Engineer: What surface does the binder cover on this archaeal DUF3368 domain-containing protein?
Target: MPVIDASVLIVSGKSGRLALLKELFGSVTVSKEVRDEALRKPGSAEAIALENAVKENWVVVKGTSPPDGTLGKGESSSISLAIQEKDILIIDDRKVAFVASTMGMECRGTPYLLFLGLKRGIIRDRKETIELLAVFVANGLYLSSDVIAEFYALLERM
Starting minibinder: MSERFRRRYEELEREAAELGDTKLELARRFYHLVQLLTSDEQRERSFERIREAIERDPDAYRGRF

Modelled complex:
């Protein structure tokens, strides 16, 4: 089951697009630590969206046992869960994603979800894809200029 | 995790610090996360890839998403 990191839940939830994860993957999993981080603001759009997704059984909360309690952060729990699930990790921290890839993991960021949504016809066209990226950035997605350039280049090749 | 691996990491961290803050942060993230692996063989394979990125690739994660 694909593993989703906290920033991805928060940005997509704030953007009203958490359900994109359901449309792409059917069901996804998050660590308890990641759930707690995404719920830190009770009554927020992202908290309500996540609570509904858990109640609807398409976001599955799973425990991980960090070794000796030394790695209790959301990113460490997401990596531990992805090792356990043997599946893709969706995470936006580029350094963490790169390190995890050296450990044999498949890692992708939030822009990949938009590309995949367009490729599968969930997102209608390139214009809508670019508009949704802008909405995600407005809701806390940090993108470097090199990522933005690569994303646009990839869209042009479609 | 073996003492030999820790000493090799410490050497890499010092090298990364001389190359700049971006490389140092990458090395420190690696060390923190590599402890999640269950075998020293897995840690060694990941170490070699991180070392190459630090020493030879000035921005191994550039443009990635």
């Amino acid at each position: 089951m694909p593993v989703i990191d906290a920033s991805v839940l928060i940005v997509s939830g704030k953007s009203g697009r958490l359900a994109l994860l359901k449309e792409l993957f059917g069901s996804v999993t998050v660590s308890k630590e990641v759930r707690d981080e995404a719920l830190r603001k009770p009554g927020s759009a992202e908290a309500i969206a996540l609570e509904n997704a858990v109640k609807e059984n398409w976001v599955v909360v799973k425990g991980t046992s960090p070794p000796d309690g030394t790695l209790g952060k959301g990113e460490s729990s997401s990596i531990s869960l992805a090792i356990q699930e043997k599946d893709i990790l969706i995470i936006d921290d580029r350094k963490v994603a790169f390190v995890a890839s050296t450990m044999g993991m498949e890692c992708r960021g939030t822009p990949y979800l938009l590309f995949l949504g367009l490729k599968r016809g969930i997102i209608r066209d390139r214009k809508e894809t670019i508009e949704l990226l802008a909405v995600f950035v407005a809701n806390g997605l940090y993108l470097s200029s090199d990522v933005i350039a690569e994303f646009y280049a990839l869209l042009e090749r479609m | 995790m073996s003492e030999r691996f820790r000493r090799r990491y410490e050497e890499l961290e010092r090298e990364a610090a001389e190359l700049g803050d971006t490389k140092l942060e990458l090395a420190r993230r690696f060390y923190h996360l590599v402890q999640l692996l269950t075998s020293d063989e897995q840690r060694e394979r990941s170490f070699e890839r991180i070392r190459e990125a630090i020493e030879r690739d000035p921005d191994a994660y550039r443009g990635r998403f």

Analyst: A mostly helical, largely nonpolar one. The binder's second and third helices cover target L71, I79 and the stretch from K95 to M103, while its tail reaches target P111 and F151. Every structure and binding outcome here is a computed prediction, not a measurement.

Engineer: Tell me what H32->D + L36->D + I50->V in the binder does to affinity.

Analyst: It sharply lowers predicted affinity, leaving no reliable pose. In the parent sequence, H32 and L36 lie against target L71, and I50 against target F98. Burying two carboxylates could be costly, but no replacement is tested alone.

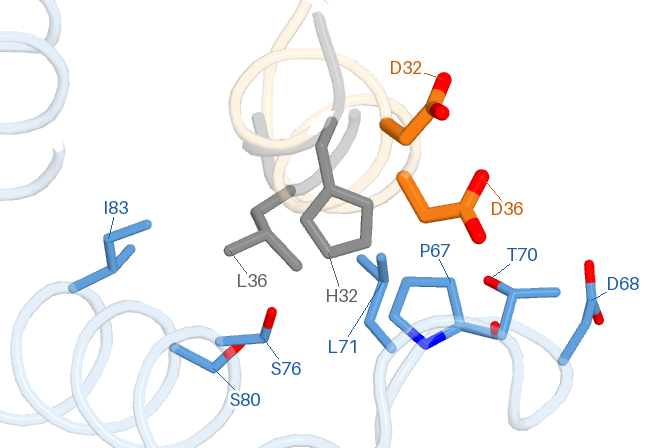
L36->D and H32->D overlaid on the parent's pose near target L71 and S76, with old side chains gray, new ones orange and target residues blue. In every panel, a dashed line is a polar contact in that particular model; only those that persist from model to model count as bonds in the text.

Engineer: Is the Y61->N + R62->H + R64->Y variant worth pursuing?

Analyst: Not for binding, which is predicted to be about unchanged. Y61 loses its packing on target R94, K95 and F98, and all three new residues only graze the target. This part of the tail seems tolerant.

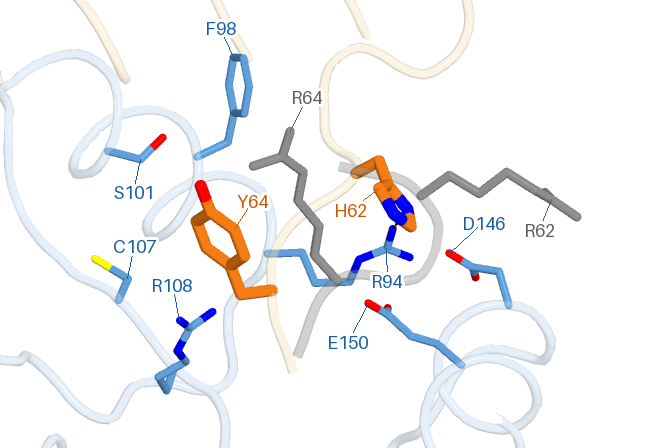
R64->Y and R62->H near target R94, R108 and D146.

Engineer: If L33->H were made, would binding suffer?

Analyst: Yes, predicted binding suffers. Histidine keeps leucine's contacts with target I79 and V99 but loses V96. A polar ring probably suits this greasy patch poorly.

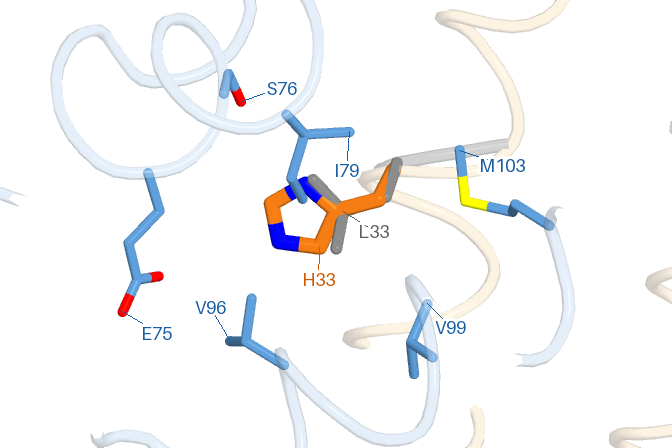
L33->H among target I79, V96 and V99.

Engineer: Tell me whether E25->N + L33->I + R49->I affects binding.

Analyst: It seems to: modelled binding weakens greatly, with no dependable placement. The replacements remove the charge that pairs with target K95, reshape the side chain on target I79, and take arginine off target T102. Their shares can't be separated.

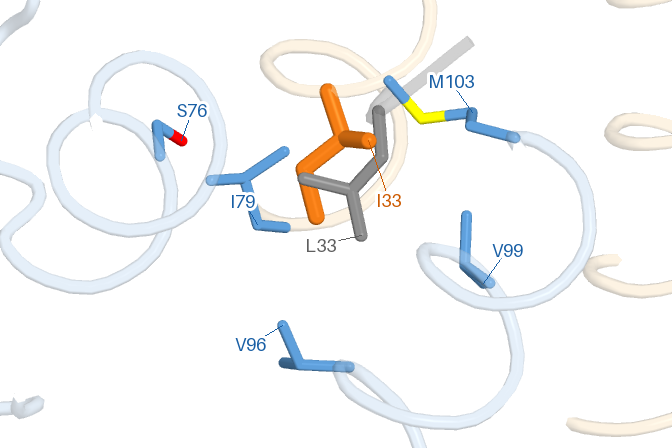
L33->I beside target I79, V96 and V99.

Engineer: What does S46->T do to affinity?

Analyst: It lowers it steeply in the prediction, and the pose becomes uncertain. S46 hydrogen-bonds to target T102 and sits against M103. Threonine keeps the hydroxyl, so its extra methyl may crowd a tight spot.

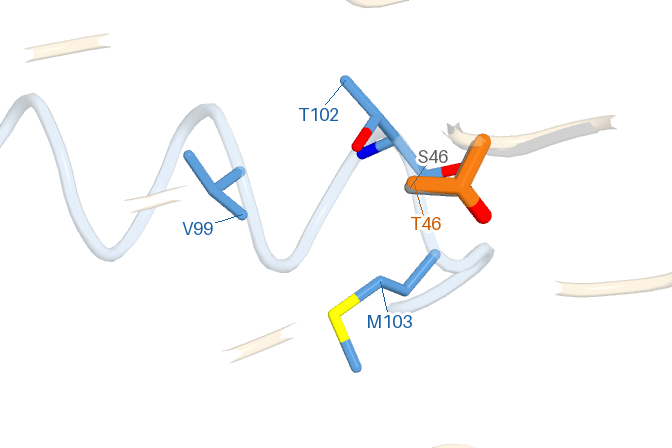
S46->T next to target T102 and M103.

Engineer: Is R49->H + Y61->F + R64->K worth pursuing?

Analyst: No, it is expected to bind far worse, without a convincing pose. R49 normally hydrogen-bonds to the backbone of target S101, which histidine may not reach. The earlier tolerance at binder positions 61 and 64 makes R49->H a suspect, though unproven.

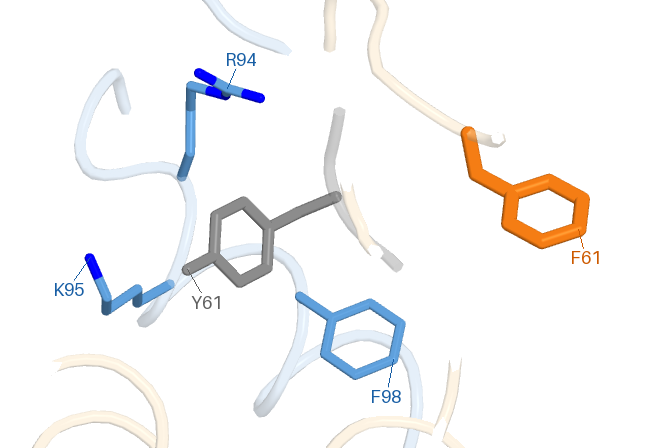
Y61->F overlaid on the parent's pose near target R94, K95 and F98.

Engineer: Would binding suffer with F65->Y?

Analyst: Yes, computed binding drops. Tyrosine gains a hydrogen bond to the backbone of target F151 but loses contact with target Y112, and binder G63 loses its bond to target D146. Accommodating the hydroxyl may displace the tail.

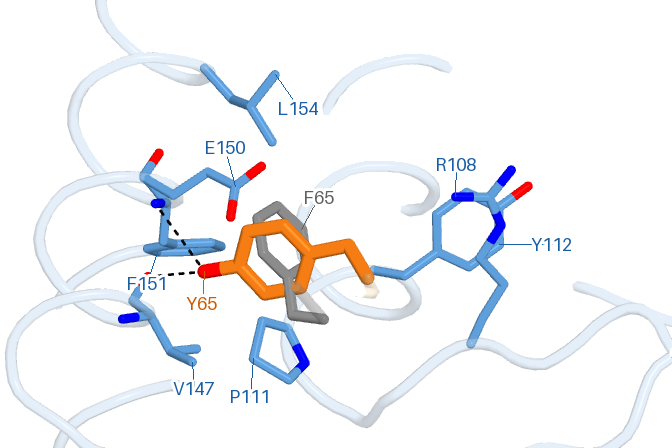
F65->Y among target P111, Y112 and F151.

Engineer: Does L36->V + R49->E + F65->L affect binding?

Analyst: It seems to: predicted binding is much weaker, and no trustworthy pose emerges. Smaller side chains replace those resting on target I79 and F151, and the charge beside target T102 reverses. Any of these could contribute.

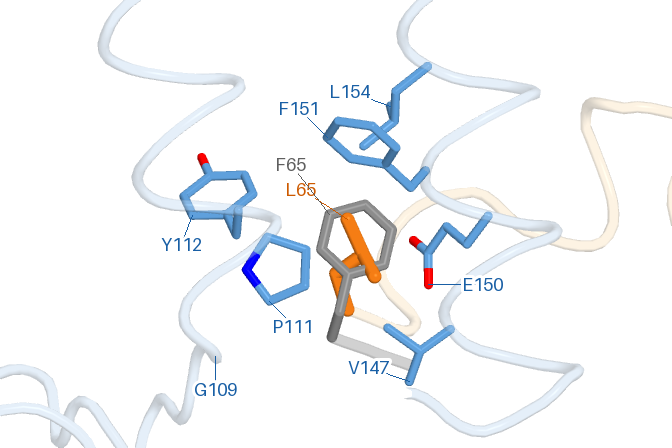
F65->L near target P111, Y112 and F151.

Engineer: Tell me what E25->A does to affinity.

Analyst: Predicted affinity falls heavily, and the binder has no settled placement. E25 packs against target K95 and forms a salt bridge with it. Alanine can't pair with the lysine, suggesting that this interaction helps position the helix.

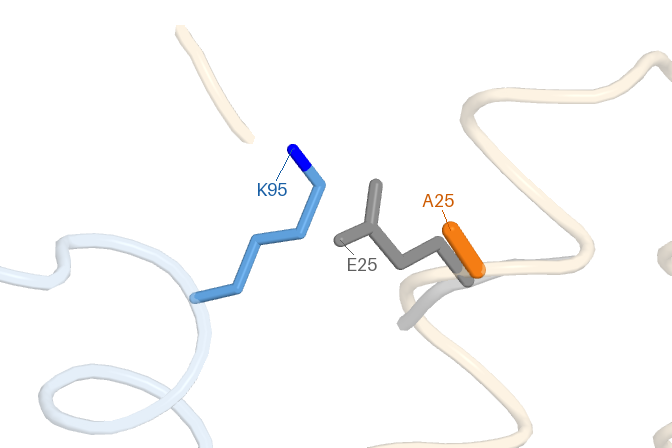
E25->A overlaid on the parent's pose beside target K95.

Engineer: Is A60->E worth pursuing?

Analyst: Not for binding; the prediction hardly moves. Alanine touches target F98, whereas glutamate finds no lasting partner, so that contact appears dispensable.

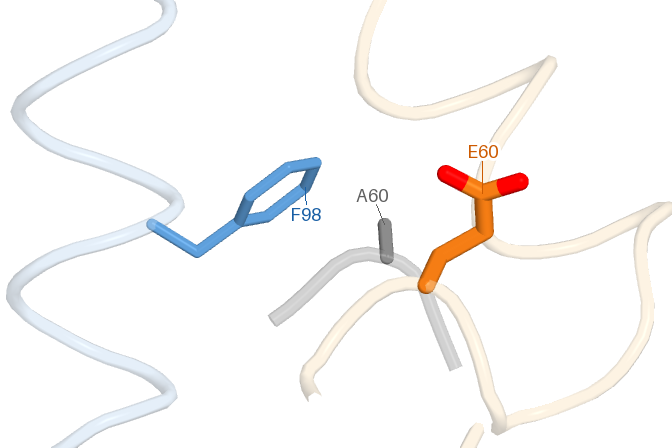
A60->E near target F98.

Engineer: If I50->A were made, would binding suffer?

Analyst: Yes, severely in the model, which can't place the binder with confidence. I50 packs against target F98, V99 and T102, and alanine probably leaves a gap there.

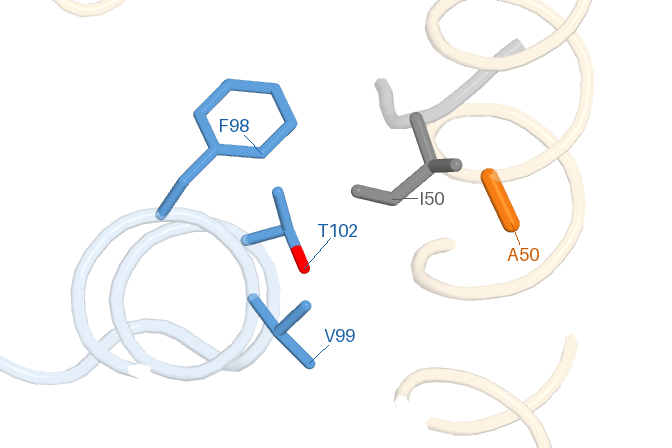
I50->A facing target F98, V99 and T102.

Engineer: Tell me whether L26->F + R49->S + F65->Q affects binding.

Analyst: It seems to: computed binding weakens drastically, with no credible pose. The variant adds bulk beside target F98, shortens the side chain reaching target S101, and makes the residue on target P111 polar. The cause remains unresolved.

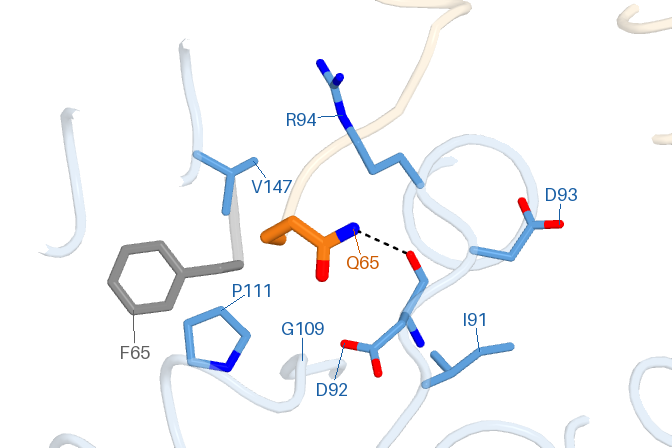
F65->Q near target R94, P111 and V147.

Engineer: What does L33->M + R49->E + R64->Q do to affinity?

Analyst: It lowers predicted affinity greatly. Methionine adds contacts with target A100 and M103, but the binder shifts, and the hydrogen bonds to target S101 and S76 disappear. Every variant replacing R49 so far fares badly, though always alongside other replacements.

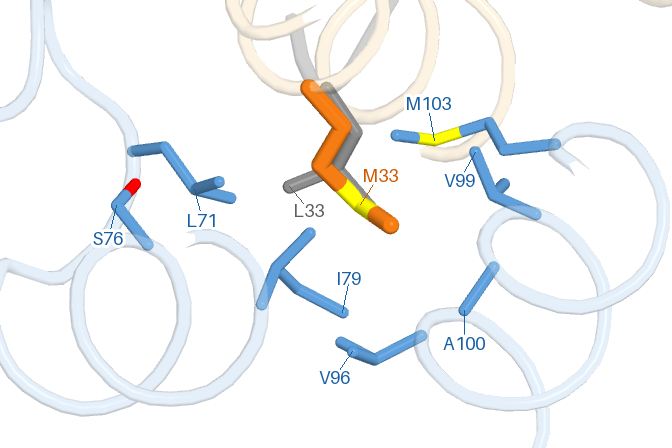
L33->M among target I79, V99, A100 and M103.

Engineer: Is E25->R + R29->Y + F65->L worth pursuing?

Analyst: No, it is predicted to bind worse. R25 puts a positive charge near target K95, and Y29 gives up salt bridges to target E75 and D93, while L65 keeps most of phenylalanine's packing. Repulsion may contribute, but the contacts don't explain why E25->A alone costs more.

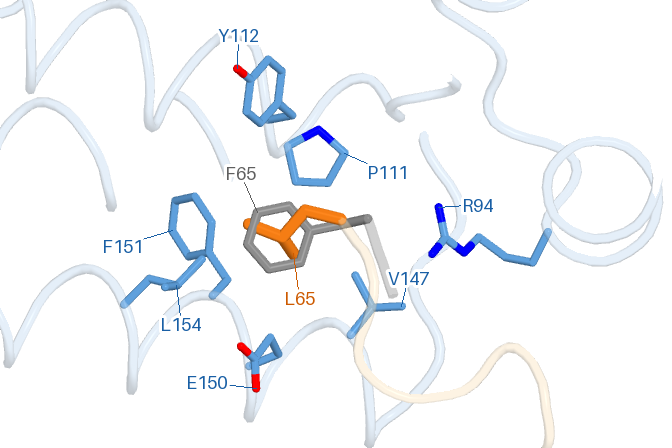
F65->L beside target P111, Y112 and L154.

Engineer: Would binding suffer with R29->L?

Analyst: No, predicted binding actually improves, so this becomes the parent sequence. Arginine's salt bridges to target E75 and D93 go, but leucine packs on target K95 and V99 as well as V96, and binder L33 gains target M103. Nonpolar packing apparently outweighs both those bridges and the lost hydrogen bonds from binder H32 and S46.

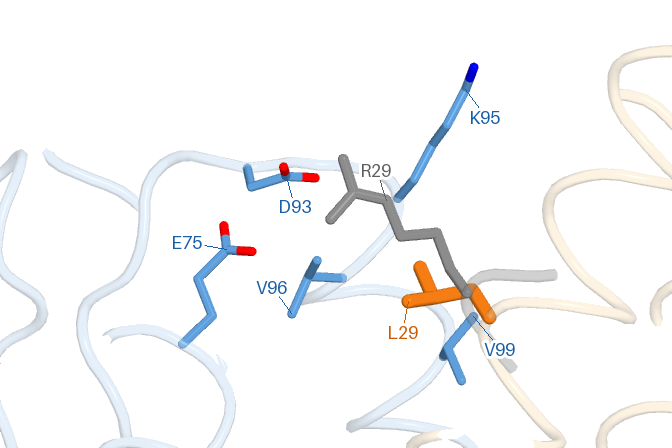
R29->L near target E75, D93, K95, V96 and V99.

Engineer: Does L26->F affect binding in that new parent?

Analyst: It seems to: modelled binding weakens. Phenylalanine adds target V99 to leucine's contacts with K95 and F98, but binder Y61 loses touch with target K95. The ring may be too bulky, though the contacts don't settle it.

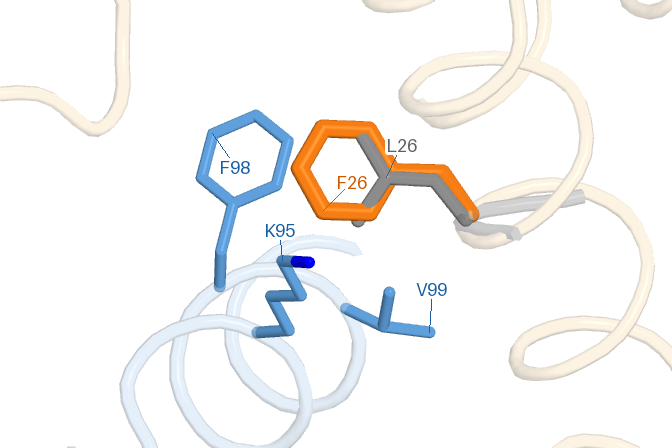
L26->F against target K95, F98 and V99.

Engineer: Tell me what H32->E + I50->F + G63->P does to affinity.

Analyst: It raises predicted affinity, and all three are kept. H32 simply rested on target L71, whereas glutamate hydrogen-bonds to target T70 and the backbone of T70 and L71. I50 had only slight contact in this parent; phenylalanine packs on target F98 and T102, and binder I54 joins it on F98. Proline trades glycine's backbone bond to target D146 for packing on R94. No replacement can take sole credit.

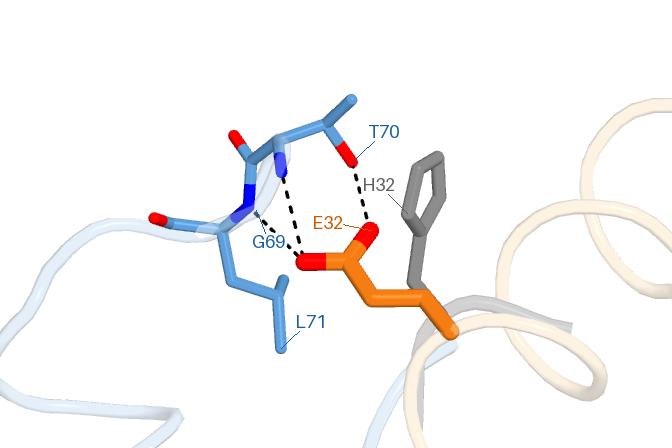
H32->E beside target G69, T70 and L71.

Engineer: Which design comes out best overall?

Analyst: The one carrying R29->L + H32->E + I50->F + G63->P, predicted to bind far better than the start, with a confidently modelled interface.
Final sequence: MSERFRRRYEELEREAAELGDTKLELARLFYELVQLLTSDEQRERSFERFREAIERDPDAYRPRF

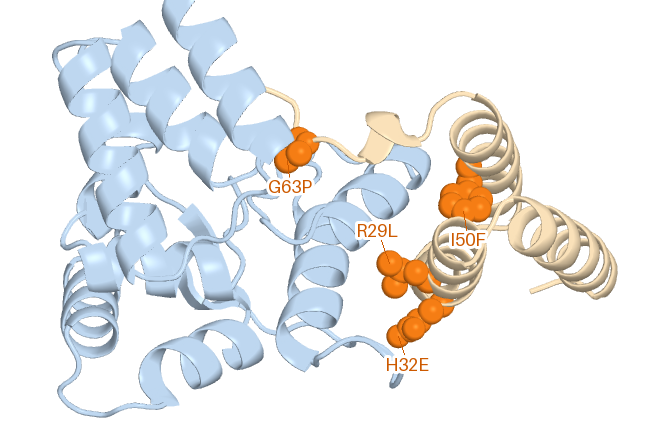
The final complex, with the target pale blue, the binder pale orange and side chains that differ from the start as orange spheres.

Engineer: So what does this target want from a binder?

Analyst: The predictions favor a nonpolar core with polar partners at its rim. That means leucines at binder positions 26, 29 and 33 covering target K95 through M103, a large hydrophobic side chain at 50 against target F98, and phenylalanine at 65 against target P111 and F151. They favor glutamate at 25 for target K95 and a small serine at 46. Glutamate at 32 for the target's T70 loop, proline at 63, and keeping L36 and R49 have support only from combined replacements.

They disfavor alanine at 25 or 50, histidine at 33, and even modest enlargement at 26, 46 or 65. Binder positions 60 to 62 and 64 look more forgiving. An added contact or hydrogen bond is no guarantee of better predicted binding.